Mutating a nanobody against a putative Fis-like DNA-binding protein

The starting design is a nanobody (VHH) that sits against a helix, the loop after it and the C-terminal tail of its target, a putative Fis-like DNA-binding protein from Gammaproteobacteria. Every structure and binding effect described here is computed, not measured.

Target sequence: MTLDASHHQGILDHYVAHEAGREPLRDCVREAVEHYFAQMSDHDISGLYQMVISETEQPLLETVMLQTRGNQSKAAQILGISRSTLRKKLAQYDLD

Starting nanobody: EVQLVESGGGLVQAGGSLRLSCVASGITLNNKFVAWYRQPPGNERDWVATIAGYSTKEADSVKGRFTVSRDNAKNTLYLQMNSLEPEDTATYYCWDKKREIWGQGTLVTVSS

Predicted complex (target, then binder):
């Protein structure tokens, strides 16, 4: 499935143009979580929320910070969050 | 005290390769936003490449020729420079965003 055919769709419905068959973000997340449950043993299953959020959030923050060449004010504007929120998230991921 | 020390510069012929190193002390580079800049003779510092977490970005002028990477075990940032051109002649600096600290620089001279 090729992505980026429609500019009316939200960014979550897009996929990377360089790889045919890429899926919308929501499908990628669903599949990853389904695989997690399918591969799960009787080990501790707590922490799924944080795991999924961090695996998505960290590359988002990395990419926007690179795009803005470290400008936190512009990065926060692009992300739609406050500068103070961005700083806390960056510290959480040791990206500060 | 935090220090960044660049090395690996030198004289190289056009078309050649060099790998620059930036060793950090007093701070860990793991996941950090750390960049390479360069200052050509008589000019201002220009951004070259940045690494943040697992992601990198290079300036258009060096994309495909320069690669930034990090070795956490050695607390070292690298810049692999291939297909060097005379316009790549500059003093190269590493920069740590959090503390806004620069290294002392390492000179790269690319001869025609």
């Amino acid at each position: 499935m090729t992505l980026d055919a429609s500019h009316h769709q939200g960014i979550l419905d897009h996929y990377v143009a360089h790889e045919a068959g890429r899926e919308p973000l929501r499908d990628c997340v669903r599949e990853a979580v389904e695989h997690y449950f399918a591969q799960m043993s009787d080990h501790d299953i707590s922490g799924l929320y944080q795991m999924v959020i961090s695996e998505t959030e960290q590359p988002l923050l990395e990419t926007v910070m690179l795009q803005t060449r470290g400008n936190q004010s512009k990065a926060a504007q692009i992300l739609g969050i406050s500068r103070s929120t961005l700083r806390k998230k960056l510290a959480q991921y040791d990206l500060d | 005290e935090v220090q960044l020390v660049e090395s690996g510069g030198g004289l190289v012929q056009a078309g050649g390769s060099l790998r620059l190193s930036c060793v950090a002390s007093g701070i860990t580079l793991n996941n950090k936003f750390v960049a390479w800049y360069r200052q050509p003779p008589g000019n201002e510092r220009d951004w070259v490449a940045t690494i943040a977490g697992y992601s990198t970005k290079e300036a258009d002028s060096v994309k495909g020729r320069f690669t930034v990477s990090r070795d956490n075990a050695k607390n070292t940032l690298y810049l692999q420079m291939n297909s060097l051109e005379p316009e790549d002649t500059a003093t190269y600096y590493c920069w740590d965003k959090k503390r806004e600290i620069w290294g002392q620089g390492t000179l790269v001279t690319v001869s025609s």

Residues are numbered sequentially along each chain, not by an antibody scheme. In the binder's CDR1, Phe33 lies across target Met65, Leu66, Arg69 and Gly70, Asn31 rests on target Asp94, and Lys32 forms salt bridges with target Asp94 and Asp96. In CDR2, Thr50, Ala52 and Lys57 gather around target Leu66, while Ser55 and the backbone of Tyr54 hydrogen-bond to target Glu62. In CDR3, Lys97 hydrogen-bonds to the backbone of target Gly70, and Lys98 pairs with target Asp96. Framework Trp47 leans on target Arg69.

Step 1. Problem: In which direction does A52R push predicted binding? Solution: Sharply downward. Binder Ala52 sets a lone methyl group against target Leu66, and with arginine there the nanobody cannot be placed reliably. A long, charged side chain probably fits this largely nonpolar spot poorly. The starting design remains the incumbent, the best design so far.

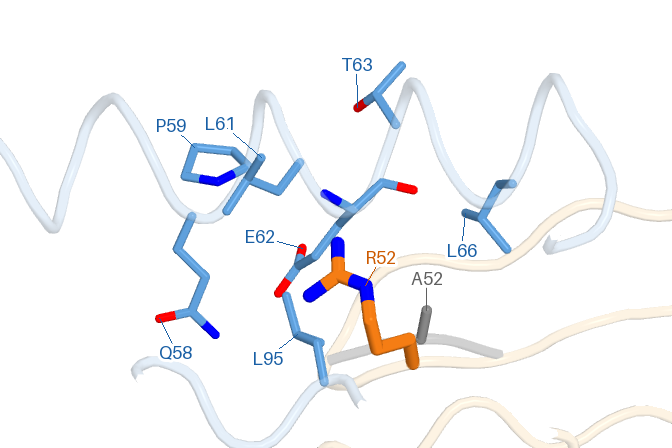
A52R overlaid on the incumbent's pose, with the old side chain gray, the new one orange and target residues, including Glu62, Leu66 and Leu95, blue. The close-ups each come from a single predicted structure, whose polar contacts are dashed; some don't hold up in repeat predictions, and the text doesn't count them.

Step 2. Problem: Is F33E predicted to be a gain-of-affinity mutation? Solution: No, it greatly reduces predicted affinity and is dropped. Binder Phe33 covers target Met65, Leu66, Arg69 and Gly70, whereas the glutamate variant has no dependable pose. Trading a broad ring for a charge beside methionine and leucine is the likely cost.

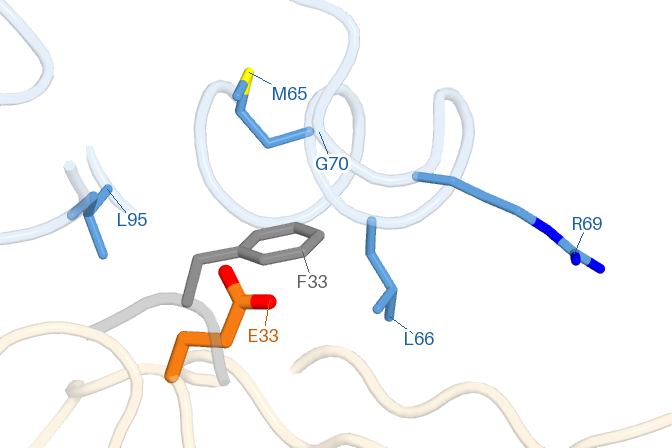
F33E with target Met65, Leu66, Arg69 and Gly70.

Step 3. Problem: Will N30D/F33R/I51F/S55I let the binder engage the target more strongly in the model? Solution: No, far less strongly, so the incumbent stays. The binder gives up its Phe33 ring and the Ser55 hydroxyl that bonds to target Glu62; its Asn30 and Ile51 have little contact to lose. No clear pose emerges, and the blame cannot be divided.

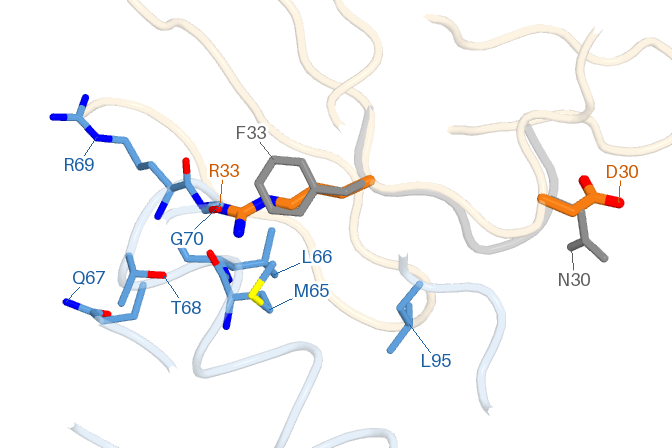
F33R and N30D overlaid on the incumbent's pose, with target Met65, Leu66 and Arg69.

Step 4. Problem: Is F33N predicted to bind better than, worse than or the same as the incumbent? Solution: Much worse, and it is discarded. The variant's placement is uncertain, but asparagine is neutral, so charge alone cannot explain the trouble at binder position 33. Losing the ring over target Met65 and its neighbors would explain both single mutations.

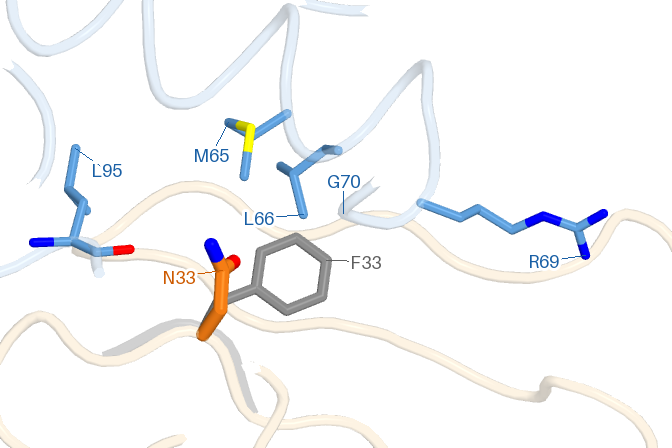
F33N overlaid on the incumbent's pose, with target Met65, Leu66 and Gly70.

Step 5. Problem: What does F33L/A52I/G53P/T56I do to the computed strength of the complex? Solution: It weakens it greatly, and the incumbent stands. Binder Phe33 and Ala52, both against target Leu66, change shape together, while Gly53 and Thr56 only graze the target. The missing ring or a proline-constrained CDR2 could be responsible, but there is no trustworthy pose and no mutation is isolated.

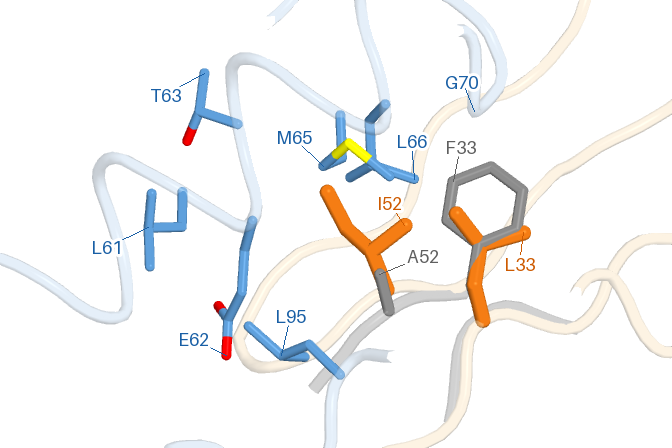
F33L and A52I overlaid on the incumbent's pose, with target Glu62, Met65 and Leu66.

Step 6. Problem: In which direction does N31D/F33I/Y54F/S55E push predicted binding? Solution: Steeply downward, so nothing is kept. The variant finds no settled pose. Judging from the incumbent, binder Asp31 would face target Asp94 and binder Glu55 would face target Glu62, so charge repulsion may compound the loss of the Phe33 ring.

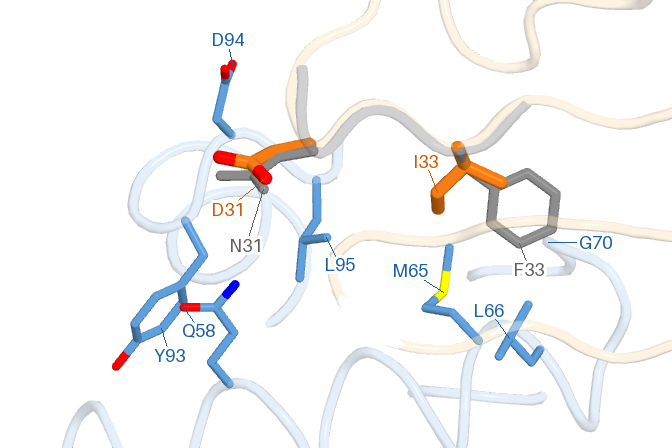
F33I and N31D overlaid on the incumbent's pose, with target Met65, Leu66 and Asp94.

Step 7. Problem: Does N30R/T50A/I51P/Y54Q bring a predicted gain of affinity? Solution: No, a large loss, and the set is dropped. In the incumbent, binder Thr50 meets target Leu66 and the Tyr54 backbone bonds to target Glu62. Proline at 51 could distort the strand supporting both contacts, though without a reliable pose this is conjecture.

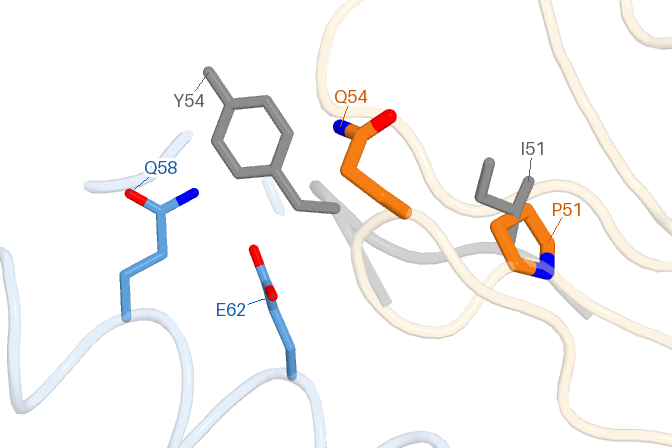
Y54Q and I51P overlaid on the incumbent's pose, with target Gln58 and Glu62.

Step 8. Problem: Is N31V expected to let the binder engage the target more strongly? Solution: No, less strongly, and the incumbent holds. Binder Asn31 rests against target Asp94, while the valine variant cannot be positioned with confidence. A purely nonpolar side chain is plausibly a poorer neighbor for that carboxylate.

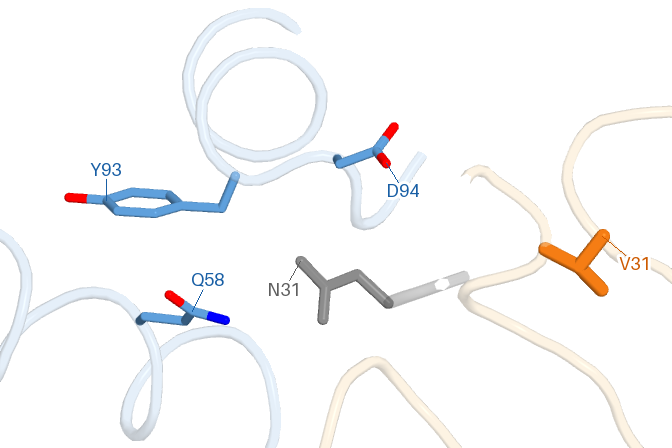
N31V overlaid on the incumbent's pose, with target Gln58, Tyr93 and Asp94.

Step 9. Problem: Is N31D/K32Y/T50L/G53Y better, worse or the same for predicted binding? Solution: Far worse, so the starting design stays. Replacing binder Lys32 removes its salt bridges to target Asp94 and Asp96, and binder Asp31 adds negative charge nearby. Extra bulk in CDR2 may also interfere. The pose is too uncertain to choose among these explanations.

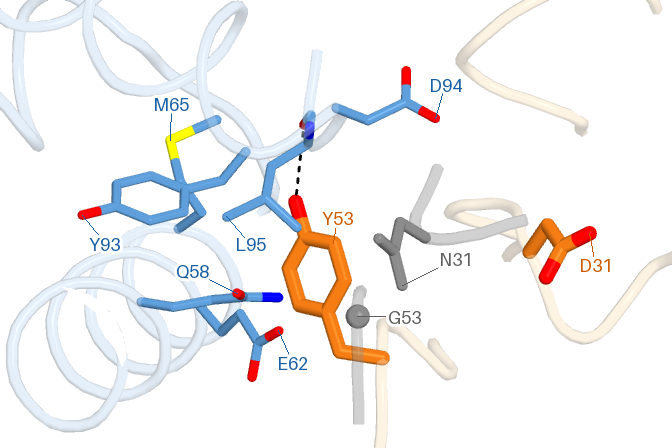
G53Y and N31D with target Glu62, Asp94 and Leu95.

Step 10. Problem: What does Y54R do to the modelled strength of the complex? Solution: It strengthens it, and this variant becomes the incumbent. Binder residue 54 keeps its backbone hydrogen bond to target Glu62, and binder Lys32 gains a backbone-to-backbone bond with target Asp94. The arginine side chain makes no new contact that explains the gain, though its positive charge may suit this acidic surface.

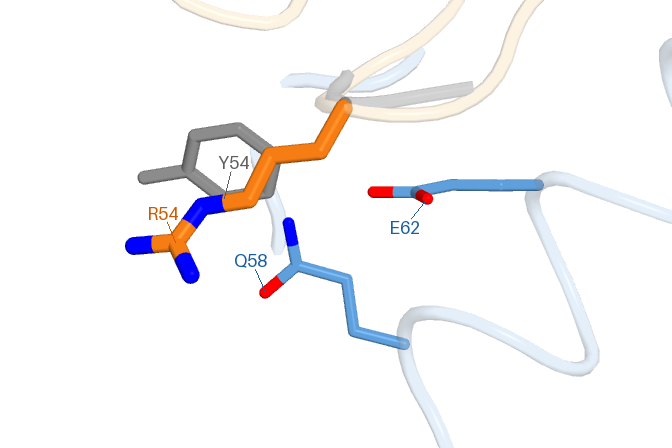
Y54R with target Gln58 and Glu62.

Step 11. Problem: In which direction does F33Y/A52I push predicted binding? Solution: Upward, and both mutations join Y54R in the incumbent. Binder Tyr33 keeps a ring on target Met65, Arg69 and Gly70, leaves Leu66, and adds hydrogen bonds to the Arg69 and Gly70 backbone. Binder Ile52 reaches target Glu62, Met65, Leu66 and Leu95, where alanine meets only Leu66. Binder Lys32 loses its new backbone bond. Either the added hydroxyl or the fuller packing could drive the gain. A52I also appears in step 5, so a losing set need not rule out each member.

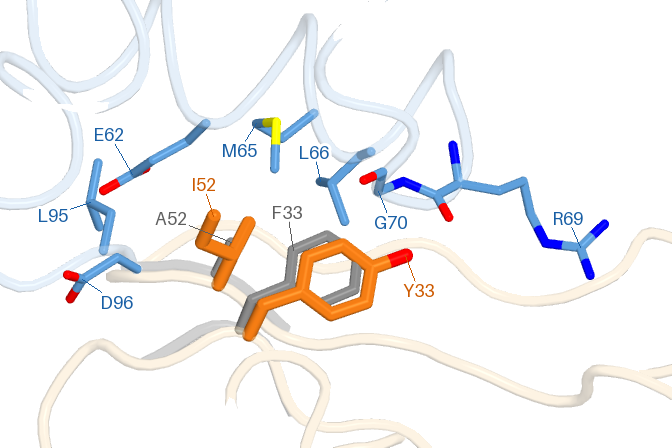
F33Y and A52I with target Met65, Leu66, Arg69, Gly70 and Leu95.

Step 12. Problem: Is N31S/K32D a gain-of-affinity pair in the model? Solution: No, it reduces predicted affinity and is set aside. In the incumbent, binder Asn31 touches target Asp94 and bonds to the backbone of target Tyr93; serine hardly reaches either. Binder Asp32 forfeits the lysine's salt bridges and puts a like charge near target Asp96. Repulsion is a likely contributor, although the two effects are not separated.

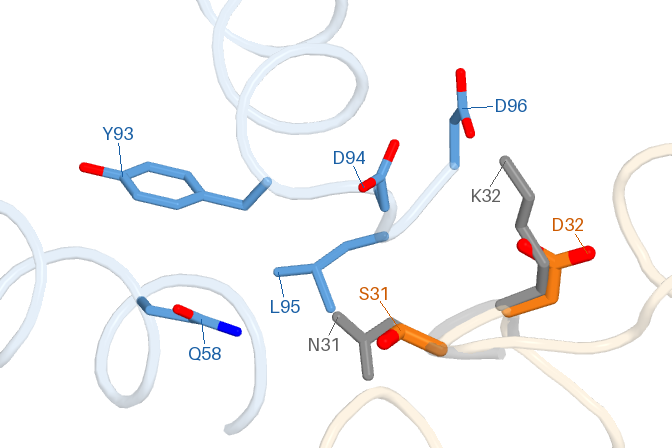
K32D and N31S with target Tyr93, Asp94 and Asp96.

Step 13. Problem: Will T50S let the modelled binder engage the target more strongly? Solution: No, about as strongly, so the incumbent stays. Lacking threonine's methyl group, binder Ser50 only brushes target Leu66, but binder Tyr33 picks up that contact. Binder Lys32 gains a bond to the backbone of target Asp96, while binder Asn31 loses its bond to target Tyr93, and both lose their packing against target Asp94. These shifts seem to cancel.

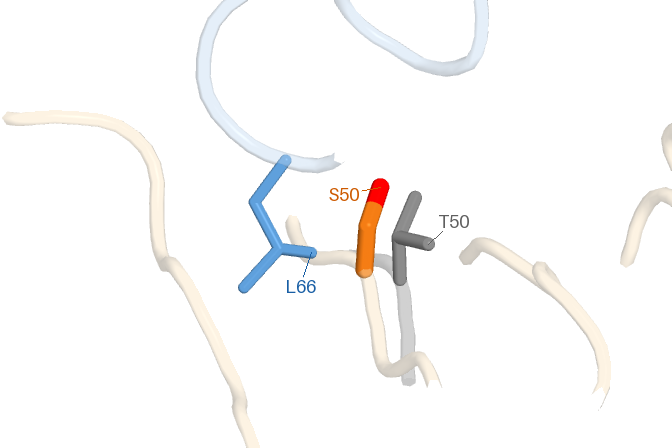
T50S with target Leu66.

Step 14. Problem: Is Y33F/I52D/G53Y/S55N predicted to bind better than, worse than or the same as the incumbent? Solution: Far worse, and it is discarded. No credible pose remains. The binder loses the hydroxyls of Tyr33 and Ser55, gains bulk at 53, and carries a carboxylate where Ile52 nestles among target Glu62, Met65, Leu66 and Leu95. Burying an acid beside another acid is a plausible but unproven cause.

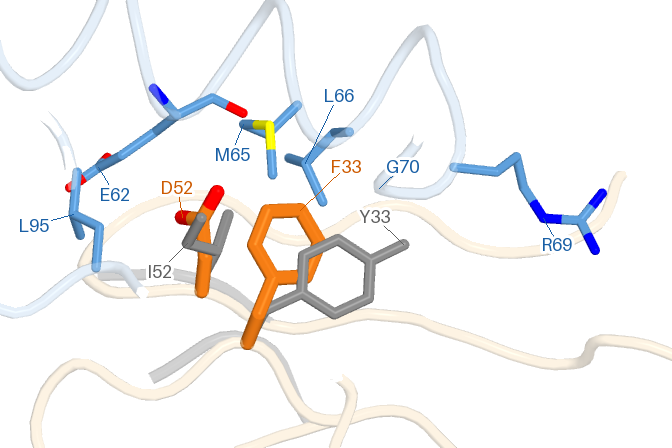
Y33F and I52D overlaid on the incumbent's pose, with target Glu62, Met65 and Leu66.

Step 15. Problem: What does S55K/K57R do to the predicted strength of the complex? Solution: It weakens it greatly, and neither mutation is kept. Binder Lys55 touches target Glu62 and Leu66 but lacks serine's hydrogen bond to Glu62, and binder Lys97 loses its bond to target Gly70. Binder Arg57 stays on Leu66 and bonds to target Gln67, while binder Lys32 regains its backbone bond with target Asp94. The losses apparently dominate; a lysine beside a glutamate does not guarantee a salt bridge.

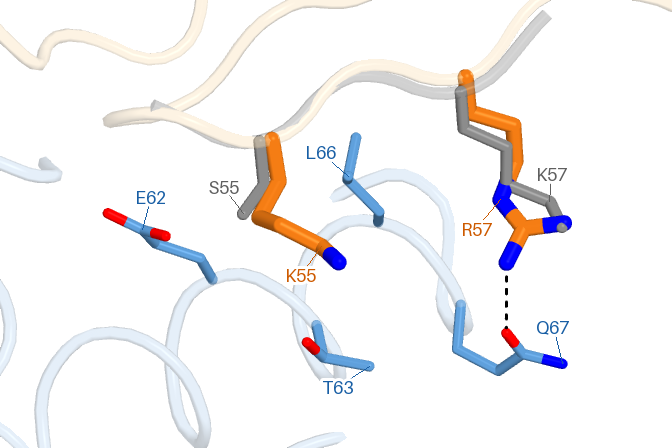
S55K and K57R with target Glu62, Leu66 and Gln67.

Step 16. Problem: In which direction does N31K/T50S/K57L/E100D push computed binding? Solution: Upward, and all four mutations enter the incumbent. Binder Leu57 lies against target Gln67 as well as Leu66. Binder Lys31 stays on target Asp94 but lacks the bond to target Tyr93. Binder Ser50 eases off Leu66 as binder Tyr33 settles onto it, giving up its bonds to target Arg69 and Gly70. Binder Lys32 trades packing on Asp94 for hydrogen bonds to the target backbone at Asp94 and Asp96. Binder residue 100 has no steady contact either way. Since T50S alone changes little, nonpolar packing at 57 or positive charge at 31 may be what helps, but neither is tested separately.

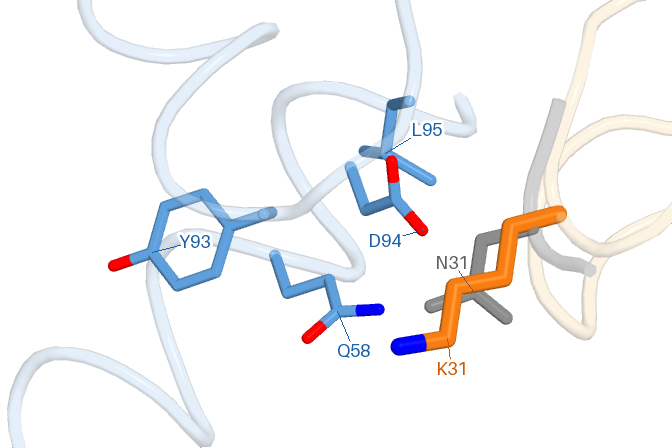
N31K with target Tyr93, Asp94 and Leu95.

Step 17. Problem: Is K98R predicted to be a gain-of-affinity mutation? Solution: No, predicted affinity is essentially unchanged, and the incumbent keeps Lys98. Lysine and arginine at this CDR3 position both rest against target Asp96, which suggests that either long, positive side chain serves.

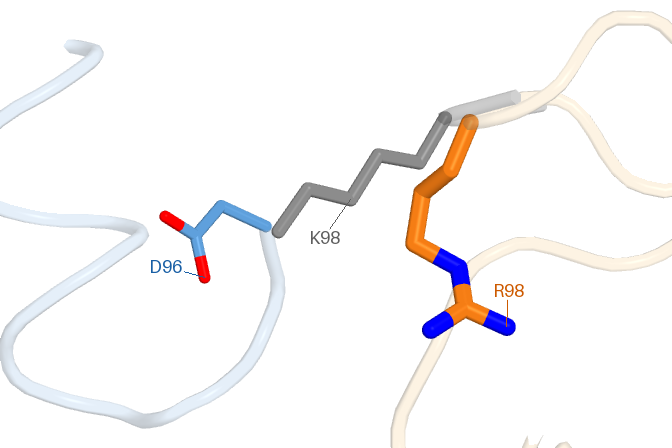
K98R with target Asp96.

The best design overall comes from step 16 and carries N31K/F33Y/T50S/A52I/Y54R/K57L/E100D. It is predicted to bind far better than the starting design, and its interface is modelled with confidence.

Final nanobody: EVQLVESGGGLVQAGGSLRLSCVASGITLNKKYVAWYRQPPGNERDWVASIIGRSTLEADSVKGRFTVSRDNAKNTLYLQMNSLEPEDTATYYCWDKKRDIWGQGTLVTVSS

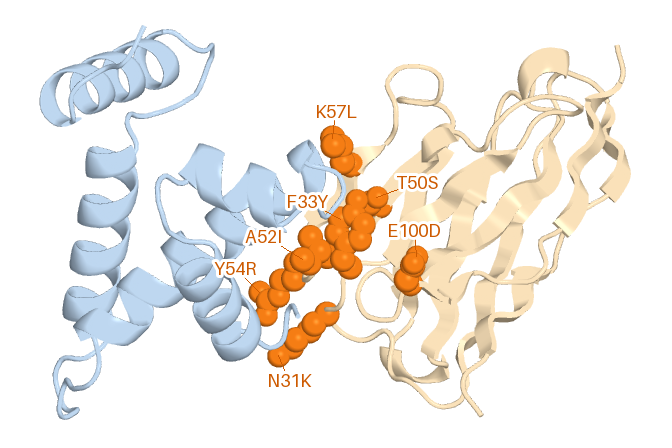
The whole final complex, with the target pale blue, the binder pale orange and the side chains that differ from the start as orange spheres.

What does this target want from a binder? The predictions favor nonpolar cover for target Met65, Leu66 and Leu95, with positive charge facing the acidic tail. At the center, they favor an aromatic ring at binder position 33 and an aliphatic side chain at 52, with tyrosine and isoleucine the best pairing tried. Around these, they favor binder Lys32 for salt bridges to target Asp94 and Asp96, a small hydrogen-bonding serine at 55 for target Glu62, and arginine at 54. Binder Lys31 and Leu57 belong to the best combination, though their separate contributions are unknown. Position 50 accepts threonine or serine, and 98 lysine or arginine. Binder Trp47 and Lys97 contact the target loop but are never varied.

The predictions disfavor glutamate or asparagine at binder position 33, arginine at 52 and valine at 31. On the less direct evidence of combined mutations, they also argue against acids at 31, 32, 52 or 55, larger side chains at 53 or 55, and proline in CDR2.